The target was the Death on curing protein from Blastococcus, or possibly one domain of it. Its site was a largely helical surface that mixed nonpolar side chains with charged ones and included a short loop.

Target sequence: MAGLSVEDLLEVARRTVGPDVRVRDLGLLSAALARMEARALGRDVYPSVEERAAALLHSLATTAPLVQGNRPFAWAATAVYLARRGRPASLTDAQVVDLVTDVLTGRVETVDSIADRLREPA

Starting binder, a 93-residue minibinder: ESKKEKIIALAKKVLKKADDDDDDDDDEVEELWDKMEAYASSFSYAELQKLREKFAEEFDDDDDRDAGALIFVIIEVKYLQKNPESLAELFPD

Backbone model:
């Protein structure tokens, strides 16, 4: 809830895909946001901003909540989240392409690994 | 060639280099991105979005269109990060 809503994600989708963007499953958007806020065993599962952003990226990239445009949408939503939390990613443009591709292909499999990539200096 | 034609040509080169898993020319890819960002600075956010849509017309399948769209979206997001007024306008609350 903190930082992004489903309505925010829909606006990002409209901006990154188009005003006529079609959502395949609103539940996947809601689930991605709920994952970011997950608590278990008395703790936040993703305590840092970068871990929450990584969970968001992983969910959006791998579950494909839009009919089309999931790849650019997944990155835009993640970057907006980081910017709104005051910690914009410092990745180079090429590093962003590599990260998104690695998440999509399974080359990077864990939230911790994605978060480490988001923390890397340019 | 117009600035619009130049940025489209650069985007094609970046996309092809992203597919090349070879002993890639990291300096060349970095130079291509630097040139793209320089050209992008002469366009508005709305113009960048139109260029992304135009670039998408060059691809036959959805996966290639998404890969190409990502290139422009990376630039668009950095534009928003550098221009807080534009970001606030997009997400007014």
């Amino acid at each position: 809830m903190a930082g992004l809503s489903v309505e925010d994600l829909l606006e990002v989708a409209r901006r990154t895909v188009g005003p006529d963007v079609r959502v395949r499953d609103l539940g996947l958007l809601s689930a991605a946001l709920a994952r970011m806020e997950a608590r278990a065993l008395g703790r936040d599962v993703y305590p840092s901003v970068e871990e929450r952003a990584a969970a968001l990226l992983h969910s959006l990239a791998t579950t494909a909540p839009l009919v089309q445009g999931n790849r650019p949408f997944a990155w835009a939503a993640t970057a907006v989240y980081l910017a709104r939390r005051g910690r914009p990613a410092s990745l180079t443009d090429a590093q962003v392409v590599d990260l998104v591709t690695d998440v999509l292909t399974g080359r990077v499999e864990t939230v911790d690994s994605i978060a480490d990539r988001l923390r890397e200096p340019a | 060639e117009s600035k619009k034609e130049k940025i489209i040509a650069l985007a094609k080169k970046v996309l092809k280099k992203a597919d090349d898993d070879d002993d890639d020319d990291d300096d060349e890819v970095e130079e291509l991105w630097d040139k793209m960002e320089a050209y992008a600075s002469s366009f508005s956010y709305a113009e960048l979005q139109k260029l992304r849509e135009k670039f998408a017309e060059e691809f036959d399948d959805d996966d290639d269109r998404d890969a190409g769209a990502l290139i422009f979206v990376i630039i668009e997001v950095k534009y928003l990060q550098k221009n807080p007024e534009s970001l606030a306008e997009l997400f007014p609350d």

All structures and binding effects described here came from computation rather than experiment. Each round changed the binder and compared the result with the reference, the best design up to that point.

## Round 1: A18F

In the binder's first helix, A18 only grazed target V97. Replacing it with phenylalanine was predicted to be harmless. The ring rested against V97 and small shifts elsewhere added and removed contacts, apparently for no net gain. The starting design remained the reference.

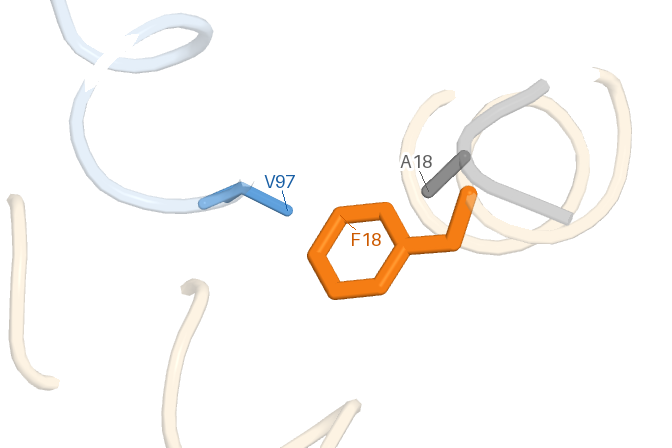
A18F beside target V97, with the old side chain gray, the new one orange and target residues blue, as in all close-ups. These views use one predicted model apiece and draw its polar contacts as dashes; the text follows the consensus of the predictions, so the two can differ.

## Round 2: D62A and L70I

Both changes fell in helix 4, where D62 hydrogen-bonded to target Q68 and L70 lay against target R71, W75, V97 and V100. Predicted binding was far weaker, and the pair was dropped. The binder could not be placed reliably. The lost hydrogen bond, the altered branching at position 70, or both could have been responsible.

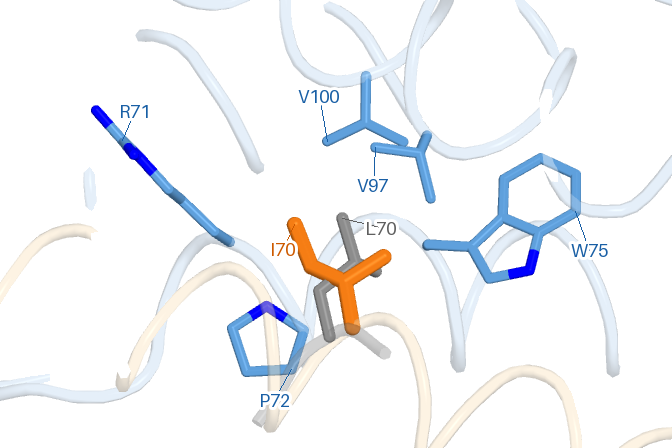
L70I with target R71, P72, W75, V97 and V100.

## Round 3: I74Y

Binder I74, also in helix 4, nestled against target D93 and V96. Tyrosine here was predicted to be very harmful and was rejected. No dependable binding arrangement emerged, perhaps because the large ring did not fit a space suited to isoleucine.

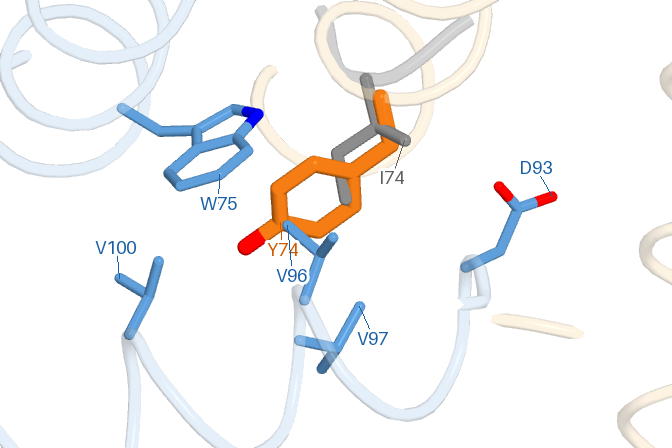
I74Y with target W75, D93, V96, V97 and V100.

## Round 4: Q49H

From helix 3, Q49 made a hydrogen bond to the backbone of target R15. With histidine, the modelled interface deteriorated sharply, so glutamine stayed. The binder's position became uncertain. Histidine can form hydrogen bonds, but its rigid ring may have lacked the necessary reach or angle.

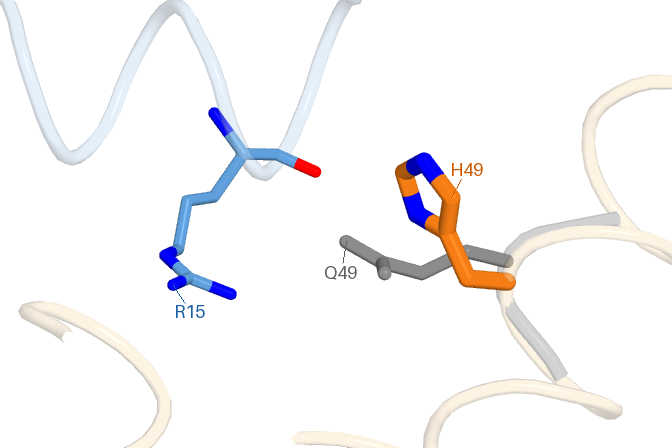
Q49H near target R15.

## Round 5: E76K and L90I

E76 in helix 4 skimmed target R15, while L90 in helix 5 leaned on it. Together the changes were predicted to weaken binding greatly, and neither was kept. The model settled on no clear complex. Lysine may have repelled the arginine, or isoleucine may have fitted it poorly; the round could not separate these effects.

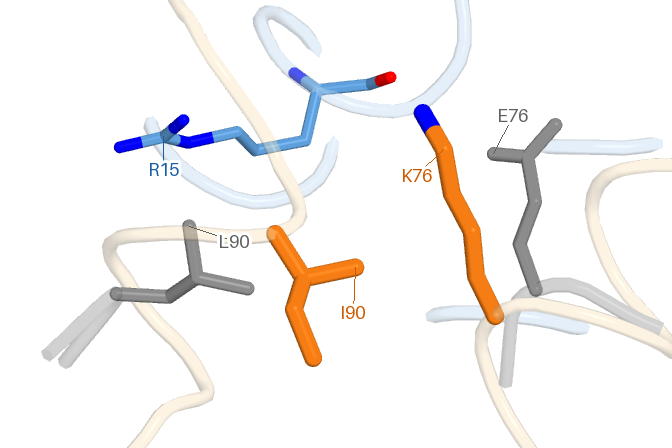
L90I and E76K near target R15, with the variant overlaid on the earlier design's pose.

## Round 6: K78L

K78 in helix 4 formed a salt bridge with target D93. Predicted binding was much weaker with leucine, which was discarded. The variant had no trustworthy placement, plausibly because a hydrocarbon side chain left the target's carboxylate without its positive partner.

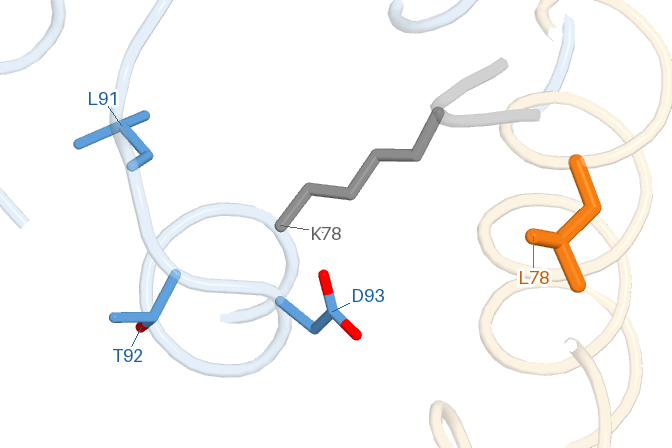
K78L with target L91, T92 and D93, overlaid on the earlier design's pose.

## Round 7: W33F

W33 in helix 2 covered target D93, A94 and V97. The change to phenylalanine was predicted to be helpful, and this design became the reference. F33 retained D93 and V97, while binder D26 and V29 took over contact with A94. The smaller ring may have let the helix settle closer, although D26 now neared the like-charged target D98 and helix 4 lost some packing.

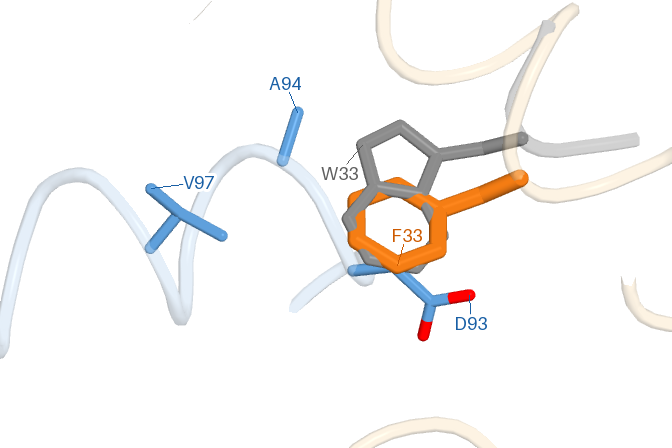
W33F with target D93, A94 and V97.

## Round 8: Y45W and K78Y

Y45 in helix 3 brushed target R15, and K78 lay against target D93 in its salt bridge. The combination was predicted to be severely harmful and was set aside. Its binding arrangement was unresolved. As in round 6, losing the lysine's charge was a likely cause, though the bulkier tryptophan could have contributed.

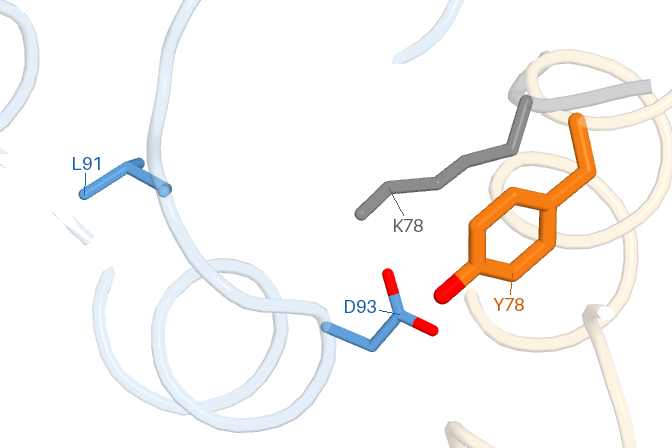
K78Y with target L91 and D93, overlaid on the earlier design's pose.

## Round 9: R52E and A67G

R52 in helix 3 hydrogen-bonded to the backbone of target R15 and T16 and rested on T16. A67 in helix 4 just reached target R71. The modelled interface deteriorated greatly, and the reference stood. E52 only grazed T16, G67 remained marginal, and binder D66 lost its bond to the target N70 backbone. Glutamate cannot donate arginine's hydrogen bonds, but glycine may also have loosened helix 4.

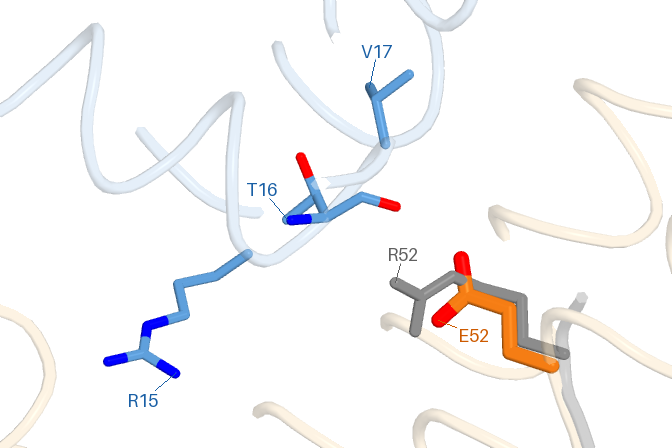
R52E with target R15, T16 and V17.

## Round 10: R65E

R65 in helix 4 had only glancing contact with target Q68. Glutamate was predicted to weaken binding substantially and was not adopted. E65 gained a hydrogen bond to Q68, and binder D66 a salt bridge with target R71, but binder R52 lost its hold on target R15 and T16. The new charge may have drawn R52 away, at a cost the gains did not repay.

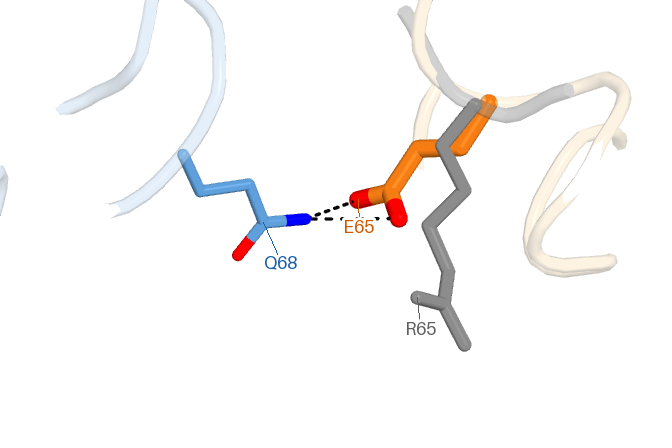
R65E beside target Q68.

## Round 11: Q49Y

Tyrosine replaced the helix 3 glutamine that bonded to the target R15 backbone. Predicted binding was weaker, so Q49 stayed. Y49 skimmed target R14, R15, V17, G18 and P19 without that bond, while binder L70 gained contact with target P72. Taken with the histidine result, this suggested that a ring could not stand in for the flexible amide.

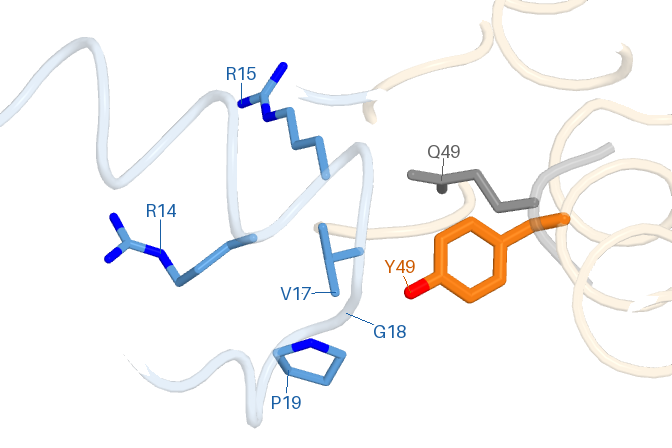
Q49Y with target R14, R15, V17, G18 and P19.

## Round 12: D23E

D23 in helix 2 sat near the similarly charged target D98. Lengthening it to glutamate left predicted binding about the same, and the reference was retained. E23 made no consistent contact with the target, so any repulsion it relieved was probably minor.

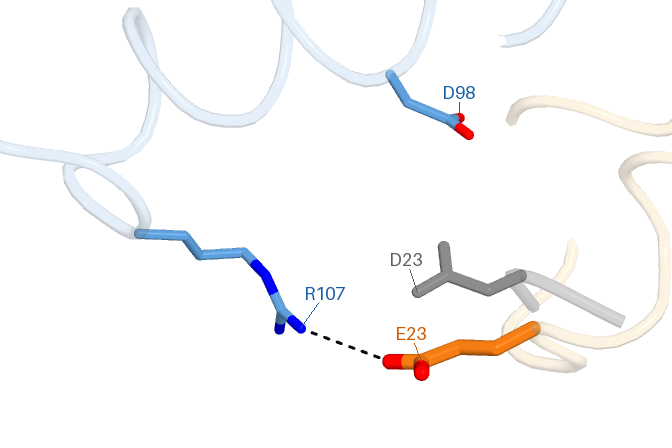
D23E with target D98 and R107.

## Round 13: F33Q and R52K

F33 in helix 2 lay over target D93 and V97, and R52 in helix 3 held the backbone of target R15 and T16. This pair was predicted to be highly harmful and was not carried forward. No convincing complex formed in the model. Glutamine gave up the aromatic surface, and lysine kept the charge but lacked arginine's forked hydrogen-bonding group. Either loss might have sufficed.

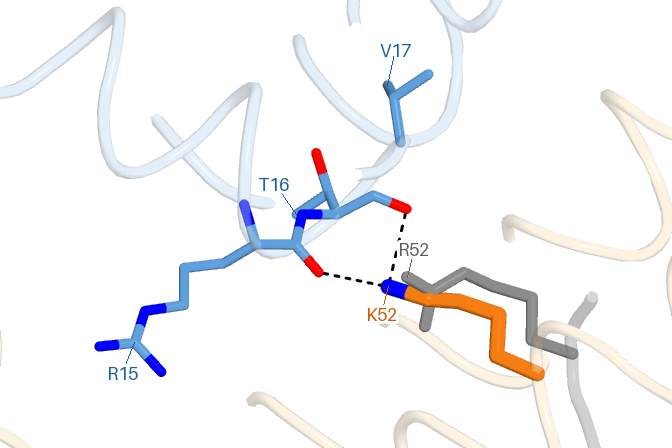
R52K with target R15, T16 and V17.

## Round 14: E30K and F91Q

E30 in helix 2 hydrogen-bonded to the backbone of target D93 and A94, despite the nearby negative charge of D93. F91, in the binder's closing loop, rested on target E11 and V12. Predicted binding was far weaker, and both changes were dropped. With the placement uncertain, the cause could have been lysine's inability to accept backbone hydrogen bonds, the missing ring, or both.

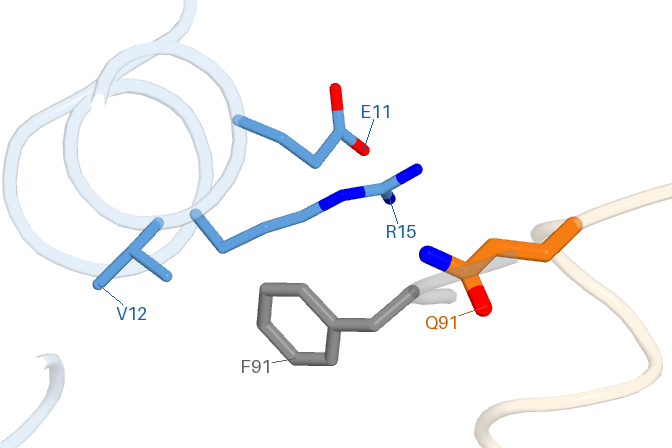
F91Q with target E11, V12 and R15, overlaid on the earlier design's pose.

## Round 15: E37N and D93E

E37 in helix 2 lay close to the like-charged target D93. The binder's own D93, its last residue, formed a salt bridge with target R84. The modelled interface improved, and both changes entered the reference. N37 hydrogen-bonded to target D93, while binder E93 only brushed target D8 and R84. Contact with target A94 passed from binder D26 to F33. Trading repulsion for a hydrogen bond was a plausible explanation, but neither change was tested alone.

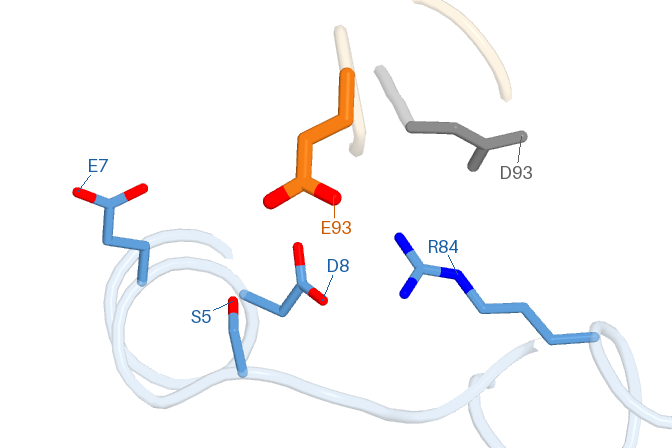
Binder D93E with target S5, E7, D8 and R84.

## Round 16: L90E

L90 in helix 5 lay along target R15. Glutamate was predicted to weaken binding drastically, and leucine was kept. The binder had no reliable position, even though the new charge might have paired with R15. Leucine's nonpolar shape probably mattered more, a reading consistent with round 5.

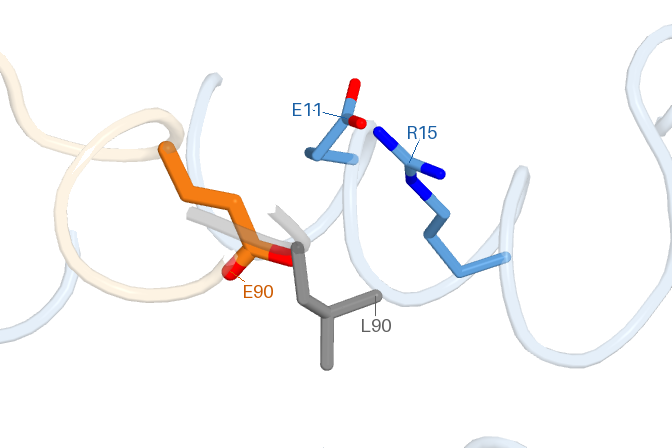
L90E with target E11 and R15, overlaid on the earlier design's pose.

## Round 17: D66E

D66 in helix 4 hydrogen-bonded to the backbone of target G69 and touched G69, R71 and P72. Glutamate was predicted to be harmless but did not displace the reference. E66 bonded to the backbone of G69, N70 and R71 while giving up P72, apparently an even trade.

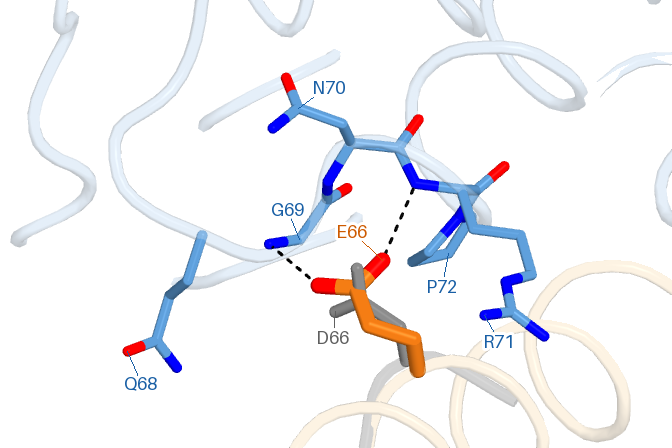
D66E with target Q68, G69, N70, R71 and P72.

## Round 18: A67Q

A67 in helix 4 was in faint contact with target R71. With glutamine, predicted binding was essentially unchanged, and the reference stood. Q67 lay against R71 and hydrogen-bonded to it and to target T101, with small gains elsewhere. The contacts did not explain why these additions brought no benefit.

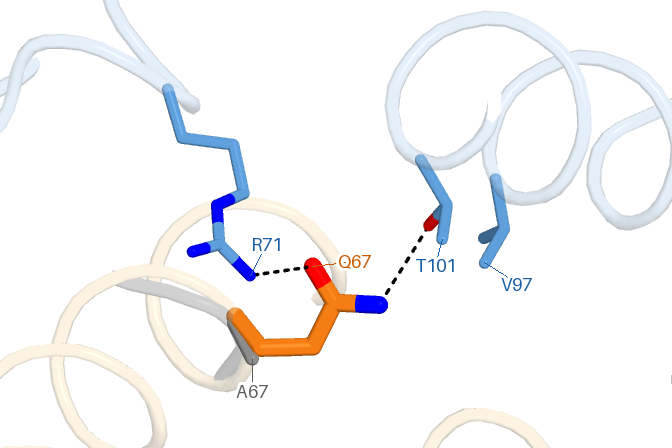
A67Q with target R71, V97 and T101.

## What the predictions favor

The best design came from round 15 and carried W33F, E37N and D93E. Its predicted binding was far stronger than that of the start, and its interface was modelled with confidence.

Final binder: ESKKEKIIALAKKVLKKADDDDDDDDDEVEELFDKMNAYASSFSYAELQKLREKFAEEFDDDDDRDAGALIFVIIEVKYLQKNPESLAELFPE

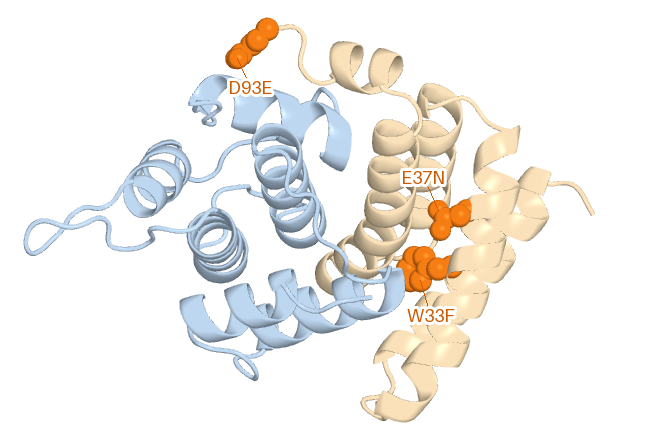
The final complex, with the target pale blue, the binder pale orange and side chains that differ from the start as orange spheres.

The predictions favored a helix 4 that laid compact nonpolar side chains across the target: binder L70 against R71, W75 and V100, and binder I74 against D93 and V96. Tyrosine at 74 was disfavored. At the helix's polar end, either aspartate or glutamate at 66 suited the target backbone around G69.

Around target D93, A94 and V97, the predictions favored a positive binder K78 and phenylalanine over tryptophan at 33. Neutral N37 was supported only alongside D93E. Around target R15 and T16, they favored backbone hydrogen bonds from binder Q49 and R52, with L90 as nonpolar cover. Binder D62, E30 and F91 also looked worth preserving, though, like R52 and L70, they were changed only in pairs.

The changes to avoid were rings at binder position 49, loss of charge at 78, and glutamate at 65 or 90. Added contacts at 18 and 67 brought no predicted gain, so preserving the central packing and its polar anchors appeared to matter more than extending the interface.